# Fitting a nanobody to the glycine cleavage system H protein

A lysine in an exposed loop is the signature of the bacterial glycine cleavage system H protein, which normally carries its lipoyl cofactor there. This protein is the target, and the site spans that loop and the nearby strands and helices.

Target sequence: MKYTEEHEWLRVDGDLVVVGITAHAAEQLGDVVFVELPEPETQAAQGDEVCVIESVKAASDILAPLDGEIVEVNEKLLKSPGLVNEDPLGTWFFKMKIDDMSVLDDFMDEDAYNEMIG

Starting nanobody: QVQLQESGGGLVQPGGSLRLSCAASGFTFSSSTMYWVRQAPEKGLEWVSTIHGVSGNIYYADSVKGRFTVSRDNAKNTLYLQMNSLKPEDAAQYYCAKDQPGSYGIEGAYRGQGTQVTVSS

Computed backbone of the complex, before any changes:
Amino acid sequence: MKYTEEHEWLRVDGDLVVVGITAHAAEQLGDVVFVELPEPETQAAQGDEVCVIESVKAASDILAPLDGEIVEVNEKLLKSPGLVNEDPLGTWFFKMKIDDMSVLDDFMDEDAYNEMIG
Amino acid sequence: QVQLQESGGGLVQPGGSLRLSCAASGFTFSSSTMYWVRQAPEKGLEWVSTIHGVSGNIYYADSVKGRFTVSRDNAKNTLYLQMNSLKPEDAAQYYCAKDQPGSYGIEGAYRGQGTQVTVSS
């Protein structure tokens, strides 16, 4: 599993990259009450704002971690946004198809991510 | 570039009222989540209220519920906080805030310079 500086986790599932937010990010947000997801078949550039997460106290944008196509979204989050808090590592937001899976080697592993957040 | 300018602070007596304003620019205000936070001397940053941009939902800290009302005017890019029945414990520097990319929670938010609210004892 790989991690971004924007507190996303990235998991490989076949030819897709599965994207969610870390337990650290979910803890900082607090109780998540609303999620906006992108449309499937959306082309995204790295750094594009693709999701919105709203908690009681705060909101954040999820940024596309890579250039690629968003092919699936986790529609459960529209009805049950609290899953983000209950099981952050098991609760994915979207899946991406990308051209070159080797770009994942540039992201942090778990040890590097844990060192970044302290 | 995100710019936030708070105003409307001052000195009031206990039980008094103030209305804070926050002029915003450099981002799409109407769809942005905005919040008020405050900091008293020698204390950490305290969340006061949130008004969400996408859902439109509004939340308050328990300490201010029923006394404070947050609102926004999207045509003027201005956030407001109406503070009624002010108490000495409400005295603080008040900031409006907006999310910063890559940050989660209020500690990493963009904030303006703040406006001072003082409640005489």
């Amino acid at each position: 599993m790989k991690y971004t500086e924007e507190h996303e986790w990235l998991r490989v599932d076949g030819d897709l990259v599965v994207v969610g937010i870390t337990a650290h990010a979910a803890e900082q947000l607090g109780d998540v009450v609303f999620v906006e997801l992108p449309e499937p078949e959306t082309q995204a550039a790295q750094g594009d704002e693709v999701c919105v997460i709203e908690s009681v106290k705060a909101a954040s944008d999820i940024l596309a971690p890579l250039d690629g196509e968003i092919v699936e979204v986790n529609e459960k989050l529209l009805k049950s946004p609290g899953l983000v808090n209950e099981d952050p590592l098991g609760t994915w937001f979207f899946k991406m198809k990308i051209d070159d899976m080797s770009v994942l080697d540039d992201f942090m592993d778990e040890d590097a991510y844990n060192e970044m957040i302290g | 570039q995100v710019q936030l300018q708070e105003s409307g602070g001052g000195l009031v007596q206990p039980g008094g009222s103030l209305r804070l304003s926050c002029a915003a620019s450099g981002f799409t205000f109407s769809s942005s989540t905005m919040y008020w936070v405050r900091q008293a001397p020698e204390k950490g940053l305290e969340w006061v209220s949130t008004i969400h941009g996408v859902s439109g939902n509004i939340y308050y800290a328990d300490s201010v519920k029923g006394r404070f009302t947050v609102s926004r005017d999207n045509a003027k890019n201005t956030l407001y906080l109406q503070m009624n029945s002010l108490k000495p414990e409400d005295a603080a520097q008040y900031y409006c805030a907006k999310d910063q990319p890559g940050s989660y929670g209020i500690e990493g938010a963009y904030r303006g310079q703040g406006t001072q609210v003082t409640v005489s004892s």

Numbering runs sequentially along each chain, not by an antibody scheme, so the target's lysine is Lys57. Every structure and outcome here is a computational prediction, and none has been measured. Each mutant is made from, and compared with, the best nanobody so far, called the reference.

## 1. Ser103Glu

Ser103 in the binder's CDR3 hydrogen-bonds through its backbone to target Ser60. What does Ser103Glu do to binding strength?

Predicted binding strength increases, and this mutant becomes the reference. Glu103 keeps the backbone bond, and neighboring Gly102 adds its own to target Ser60. The glutamate side chain shows no new contact, so the benefit may come from how the loop settles.

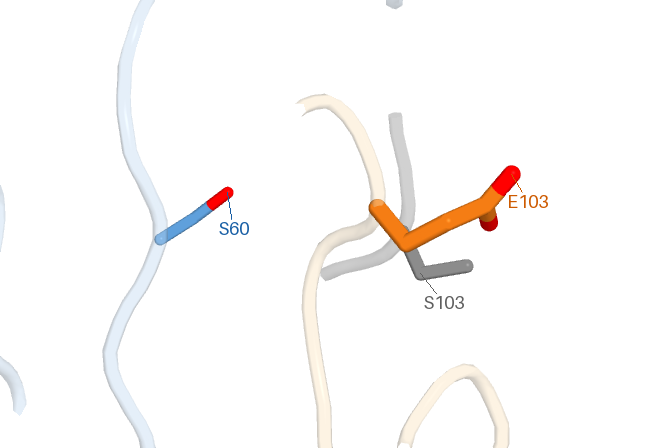
Ser103Glu near target Ser60, with the old side chain gray, the new one orange and the target's residues blue. Only one of the repeated predictions is pictured each time, with dashes for its possible hydrogen bonds; the discussion ignores those that don't recur across predictions.

## 2. Tyr104Gln

Tyr104 in CDR3 nestles among target His7, Ile21, Ala25, Leu29 and Ser60. If we make Tyr104Gln, do we lose affinity?

Yes, predicted affinity falls sharply. The mutant cannot be placed reliably on the target. A slim, polar glutamine is probably a poor substitute for the tyrosine ring in this largely nonpolar pocket.

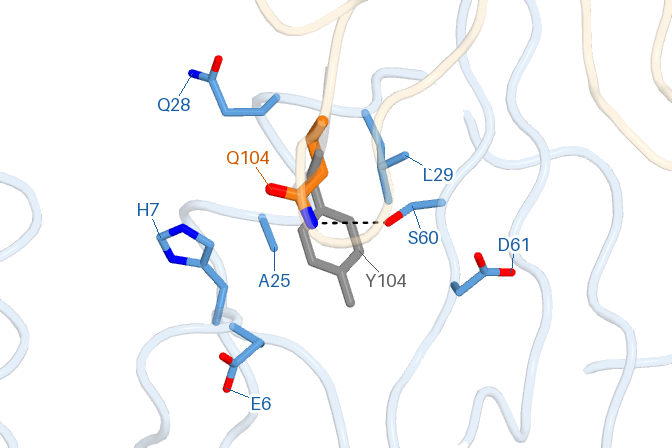
Tyr104Gln with target His7, Ala25, Leu29 and Ser60.

## 3. Ser55Glu

Ser55 in CDR2 touches target Phe34 and hydrogen-bonds to target Glu54 through both backbone and side chain. Would Ser55Glu be a gain or a loss for binding?

Neither one: the prediction is about the same, and the reference keeps serine. The glutamate still touches target Phe34 but loses both bonds. The contacts do not explain why this costs so little.

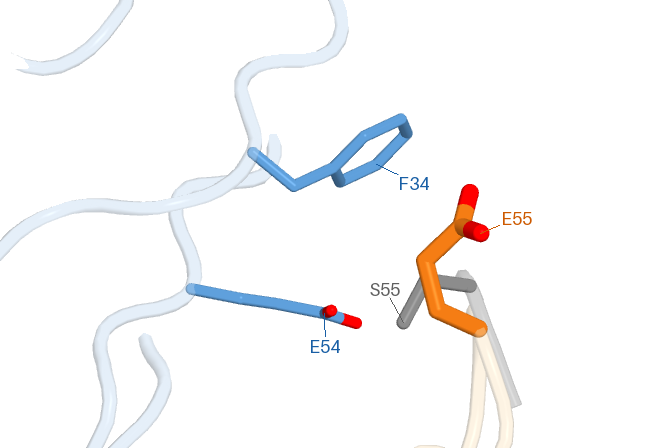
Ser55Glu beside target Phe34 and Glu54.

## 4. Gly105Ser

Gly105 in CDR3 only grazes target Gln28, Leu29 and Ala58. How does Gly105Ser affect binding strength?

Computed binding strength increases, and Ser105 joins Glu103 in the reference. The serine rests against target Gln28, while binder Tyr104 gains a backbone-to-backbone hydrogen bond with target Leu29. A small side chain seems to seat the loop more closely against this helix.

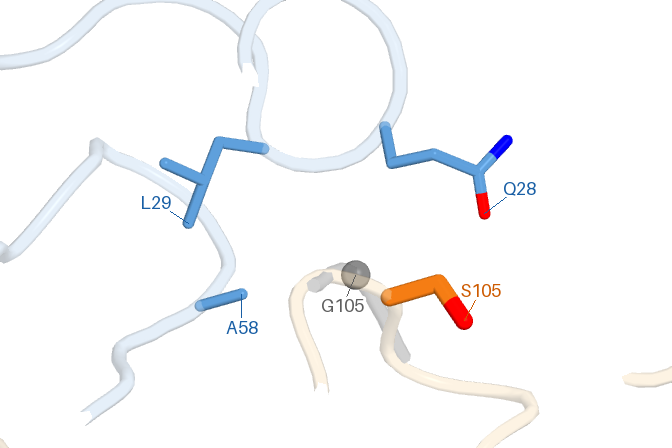
Gly105Ser with target Gln28, Leu29 and Ala58.

## 5. His52Asn

His52 in CDR2 lies against target Glu54 and Ala58 and hydrogen-bonds to the backbone of target Ser55. Does His52Asn cost us affinity?

Yes, expected affinity falls steeply, and no trustworthy bound arrangement emerges. Asparagine can form hydrogen bonds too, but probably cannot reproduce the reach and shape of the imidazole ring.

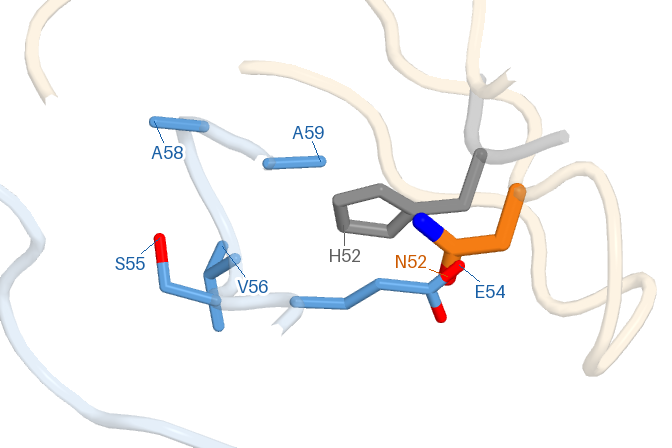
His52Asn beside target Glu54, Ser55 and Ala58.

## 6. His52Ser

Binder His52 thus still links target Glu54, Ser55 and Ala58. Would the smaller side chain of His52Ser bring a gain or a loss?

A large predicted loss, with the binder's position left uncertain. Serine offers a hydroxyl, but is likely too short to fill the histidine's space or reach the same backbone partner.

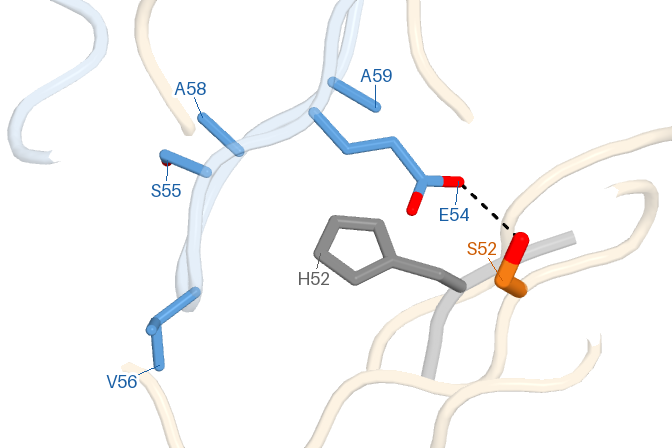
His52Ser with target Glu54, Ser55 and Ala58.

## 7. Asp99Val

Asp99 in CDR3 sits close to target Asp61, another negative charge. What is the impact of Asp99Val on binding strength?

Predicted binding strength decreases greatly, and there is no dependable complex to inspect. Valine removes the charge, but its branched, nonpolar side chain may fit this spot badly enough to outweigh any relief.

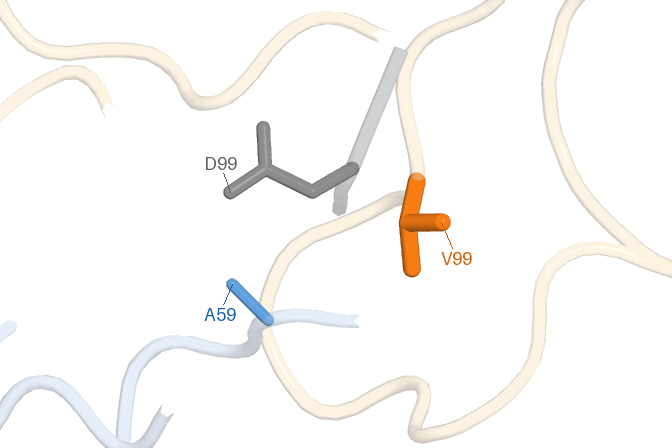
Asp99Val next to target Ala59.

## 8. Ser105Thr

Ser105 in CDR3 leans on target Gln28. If we make Ser105Thr, do we lose affinity?

Yes, modelled affinity falls, so serine stays. Threonine still meets target Gln28, and binder Pro101 even gains contact with target Leu63. The extra methyl group may constrain the loop, though the contacts give no clear cause.

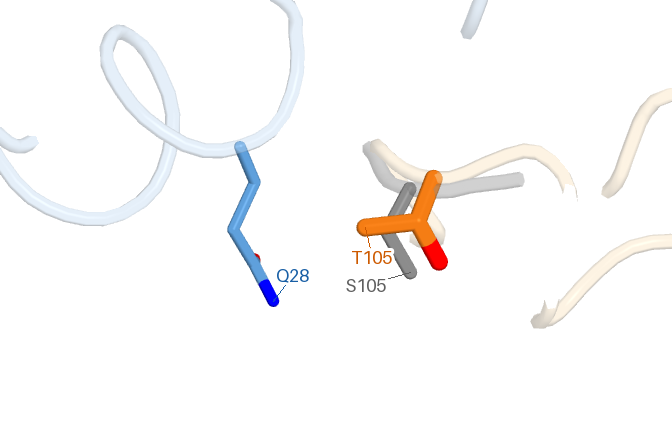
Ser105Thr beside target Gln28.

## 9. Thr50Asp

Thr50 in CDR2 touches target Lys57 and hydrogen-bonds to its backbone. Would Thr50Asp be a gain or a loss for binding?

A heavy loss is predicted. Aspartate forms no salt bridge with the lysine and only brushes target Val56, Lys57 and Ala58. Binder Val54 loses its backbone bond to target Glu54, and binder Ile106 leaves the lysine, although binder Pro101 reaches target Leu63. The backbone bond and close fit apparently matter more here than an opposite charge.

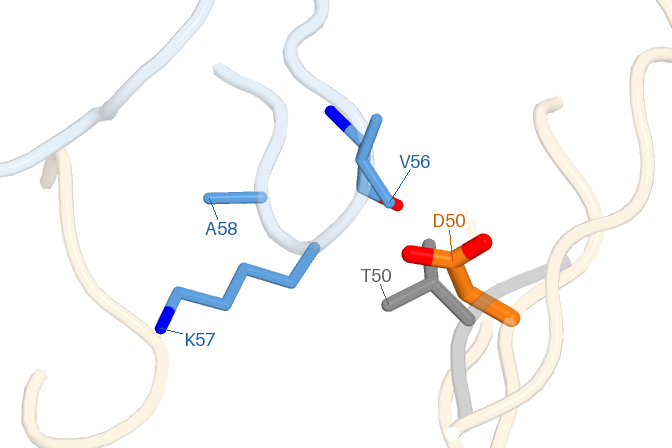
Thr50Asp with target Val56, Lys57 and Ala58.

## 10. Tyr104Val

Binder Tyr104 occupies the pocket between target His7 and Leu29, and now also bonds to that leucine's backbone. What does Tyr104Val do to binding strength?

Computed binding strength drops sharply, with no convincing placement of the binder. Nonpolar character alone seems insufficient, as valine lacks the ring's length and flat surface.

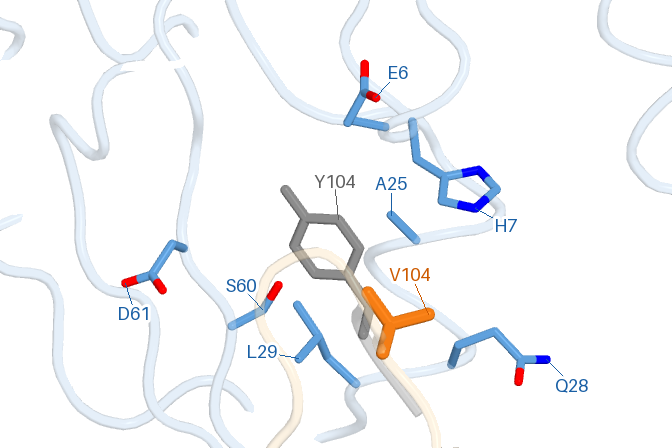
Tyr104Val among target His7, Ala25, Leu29 and Ser60.

## 11. Thr33Phe

Thr33 in CDR1 rests on target Ala59. If we make Thr33Phe, does affinity suffer?

Yes, predicted affinity falls a long way. The ring touches target Glu54, Lys57, Ala58 and Ala59, and new contacts appear nearby. However, binder Thr50 gives up target Lys57 for the backbone of target Val56, and binder Val54 loses target Val52. The added bulk probably pushes CDR2 out of position.

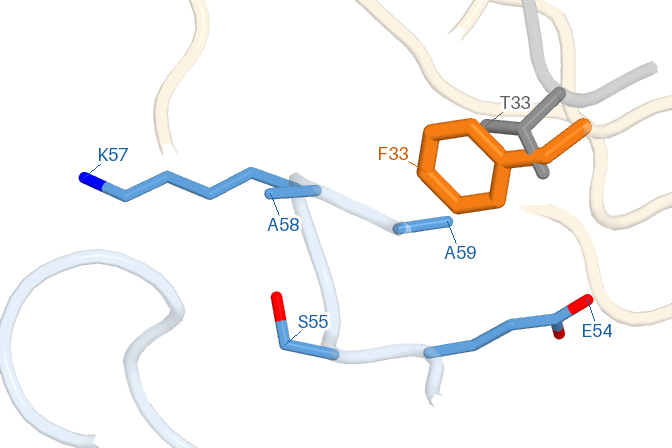
Thr33Phe with target Glu54, Lys57, Ala58 and Ala59.

## 12. His52Tyr

The ring of binder His52 meets target Glu54 and Ala58 while bonding to the target's Ser55 backbone. Is His52Tyr a gain or a loss?

A large computed loss, and the mutant has no well-defined position on the target. Tyrosine keeps an aromatic ring, but its greater length probably puts the hydrogen-bonding group in the wrong place.

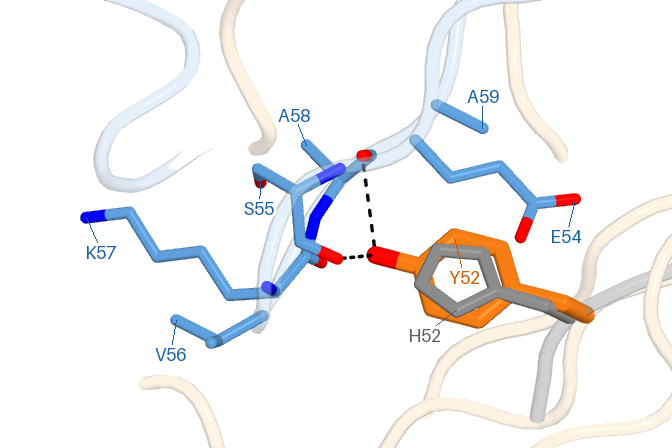
His52Tyr beside target Glu54, Ser55, Lys57 and Ala58.

## 13. Asp99Ser

Binder Asp99 still faces the like charge of target Asp61. How does Asp99Ser change binding strength?

Predicted binding strength increases, and Ser99 is carried into the reference. Serine makes only faint contact with target Ala59, so the likely benefit is reduced repulsion. Unlike valine, it removes the charge while staying small and polar.

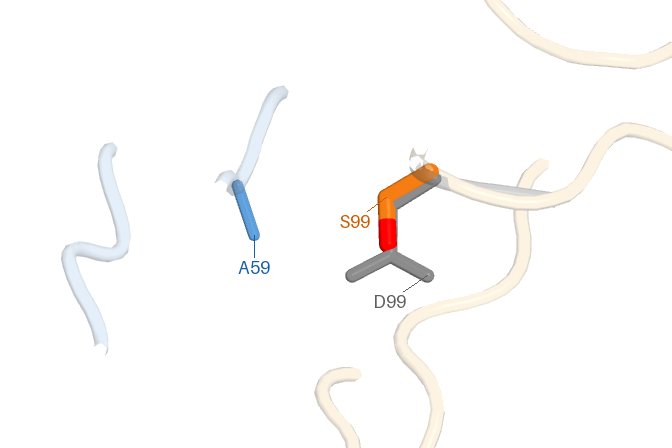
Asp99Ser next to target Ala59.

## 14. Pro101Arg

Pro101 in CDR3 lies against target Glu49. If we make Pro101Arg, do we lose affinity?

Yes, modelled affinity falls steeply. Arginine forms a salt bridge with target Glu49, bonds to the backbone of target Gly47 and touches target Leu63. Yet binder Gln100 and Gly102 lose backbone bonds to target Ser60 and Asp61, respectively, and binder Ile106 leaves target Ala58. Proline's rigidity probably holds CDR3 in the shape those contacts need.

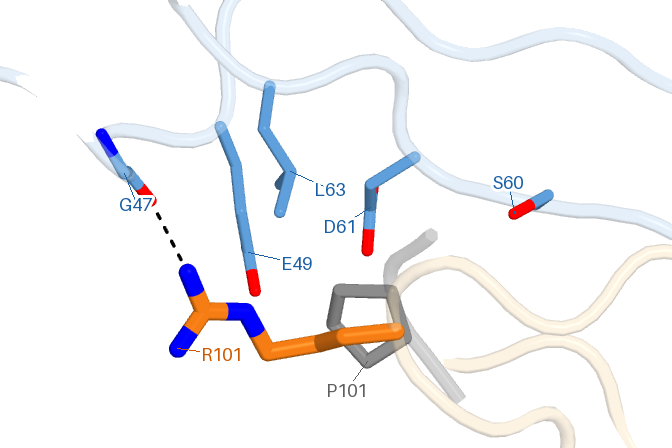
Pro101Arg with target Gly47, Glu49, Ser60, Asp61 and Leu63.

## 15. Tyr59Leu

Tyr59 in CDR2 covers target Val33 and Val56. Would Tyr59Leu be a gain or a loss for binding?

A predicted loss, so tyrosine stays. Leucine keeps target Val56 but no longer reaches target Val33, suggesting that the broad ring is better at spanning both valines.

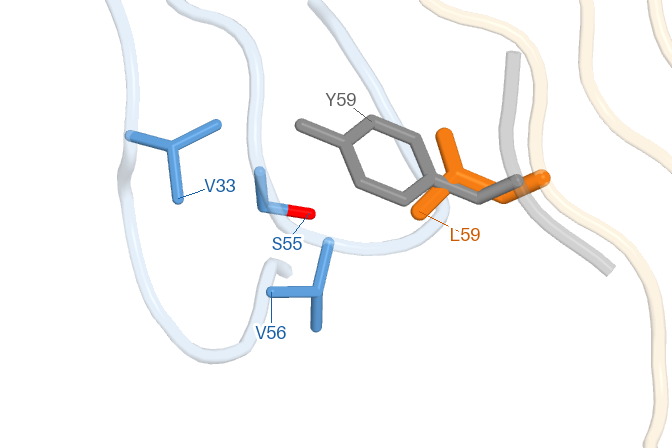
Tyr59Leu beside target Val33, Ser55 and Val56.

## 16. His52Ala

Binder His52 retains its contacts with target Glu54, Ser55 and Ala58. What is the impact of His52Ala on binding strength?

Expected binding strength decreases greatly, and the complex cannot be modelled with confidence. A lone methyl group offers no hydrogen bond and presumably leaves a gap where the ring sits.

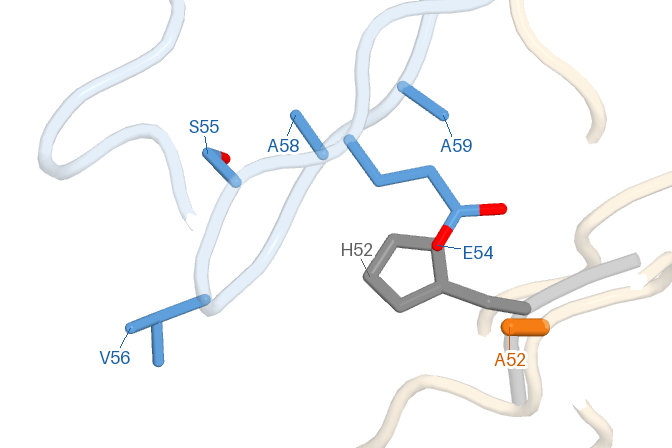
His52Ala laid onto the reference's pose, with target Glu54, Ser55 and Ala58.

## 17. His52Ser with Ser99

In the reference carrying Ser99, His52 still touches target Glu54 and Ala58 and bonds to target Ser55. If we make His52Ser here, do we lose affinity?

Yes, predicted affinity again falls sharply. This time the serine can be seen hydrogen-bonding to target Glu54. Binder Thr50 loses its hold on target Lys57, and binder Val54 trades target Val52 for Glu36, suggesting that CDR2 slips without the histidine.

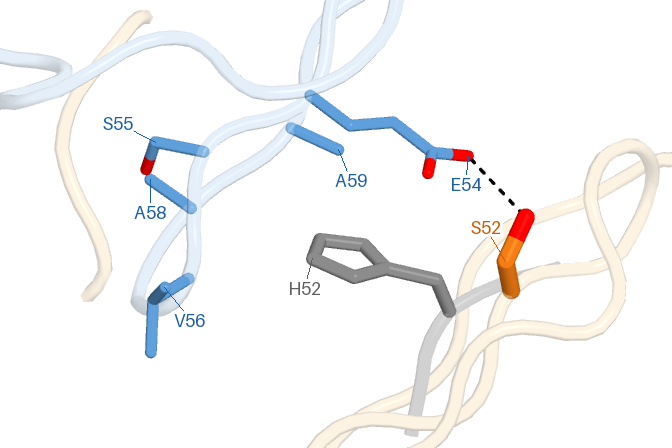
His52Ser near target Glu54, Ser55 and Ala58.

## 18. Tyr104Asn

Binder Tyr104 remains against target His7, Ile21, Ala25, Leu29 and Ser60. Would Tyr104Asn be a gain or a loss?

A large modelled loss, with no reliable bound structure. Asparagine is polar and shorter even than glutamine, so it likely leaves much of the pocket empty.

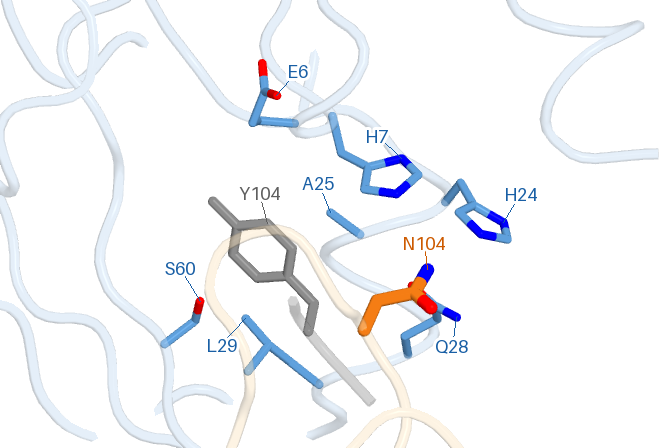
Tyr104Asn laid onto the reference's pose, with target His7, Ala25, Leu29 and Ser60.

## 19. Tyr104Trp

Binder Tyr104 combines those pocket contacts with a backbone bond to target Leu29. What does Tyr104Trp do to binding strength?

Predicted binding strength decreases greatly. Tryptophan keeps all these contacts, reaches target Ile53 and bonds to the backbone of target Glu6, while binder Ile106 loses target Ala58. The contacts alone do not explain so large a drop, though the bigger ring may strain the fit.

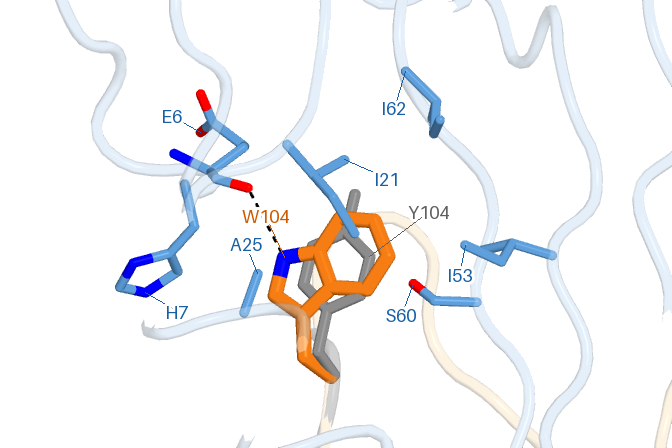
Tyr104Trp among target Glu6, His7, Ile21, Ala25 and Ile53.

## What does this target want from a binder?

The best design carries Asp99Ser, Ser103Glu and Gly105Ser, and is predicted to bind far better than the starting nanobody, with a confidently modelled interface.

Final sequence: QVQLQESGGGLVQPGGSLRLSCAASGFTFSSSTMYWVRQAPEKGLEWVSTIHGVSGNIYYADSVKGRFTVSRDNAKNTLYLQMNSLKPEDAAQYYCAKSQPGEYSIEGAYRGQGTQVTVSS

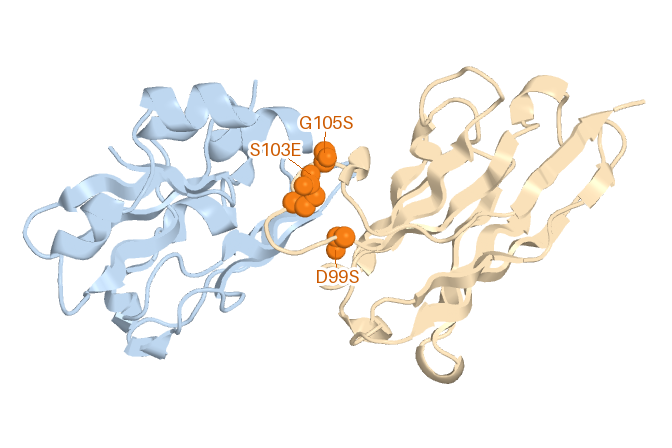
The final complex, with the target pale blue, the binder pale orange and the side chains that differ from the start as orange spheres.

The predictions favor two closely fitted rings on the binder: Tyr104 in the pocket lined by target His7, Ile21, Ala25 and Leu29, and His52 beside the target's lysine loop. Every replacement tried at either position, larger or smaller, fares far worse. They also favor Thr50 bonding to the backbone of target Lys57, a compact Thr33 nearby, and Tyr59 across the target's two valines. Binder position 55 accepts serine or glutamate.

In CDR3, the predictions favor side chains that support backbone hydrogen bonds to target Leu29, Ser60 and Asp61: proline at 101, glutamate at 103 and serine, rather than glycine or threonine, at 105. Position 99 does best with a small, uncharged, polar residue.

They argue against aspartate at binder positions 50 and 99, valine at 99, and bulk at 33 or 101. A new contact, even a salt bridge, appears to be a poor trade when it displaces the backbone bonds that align the two proteins.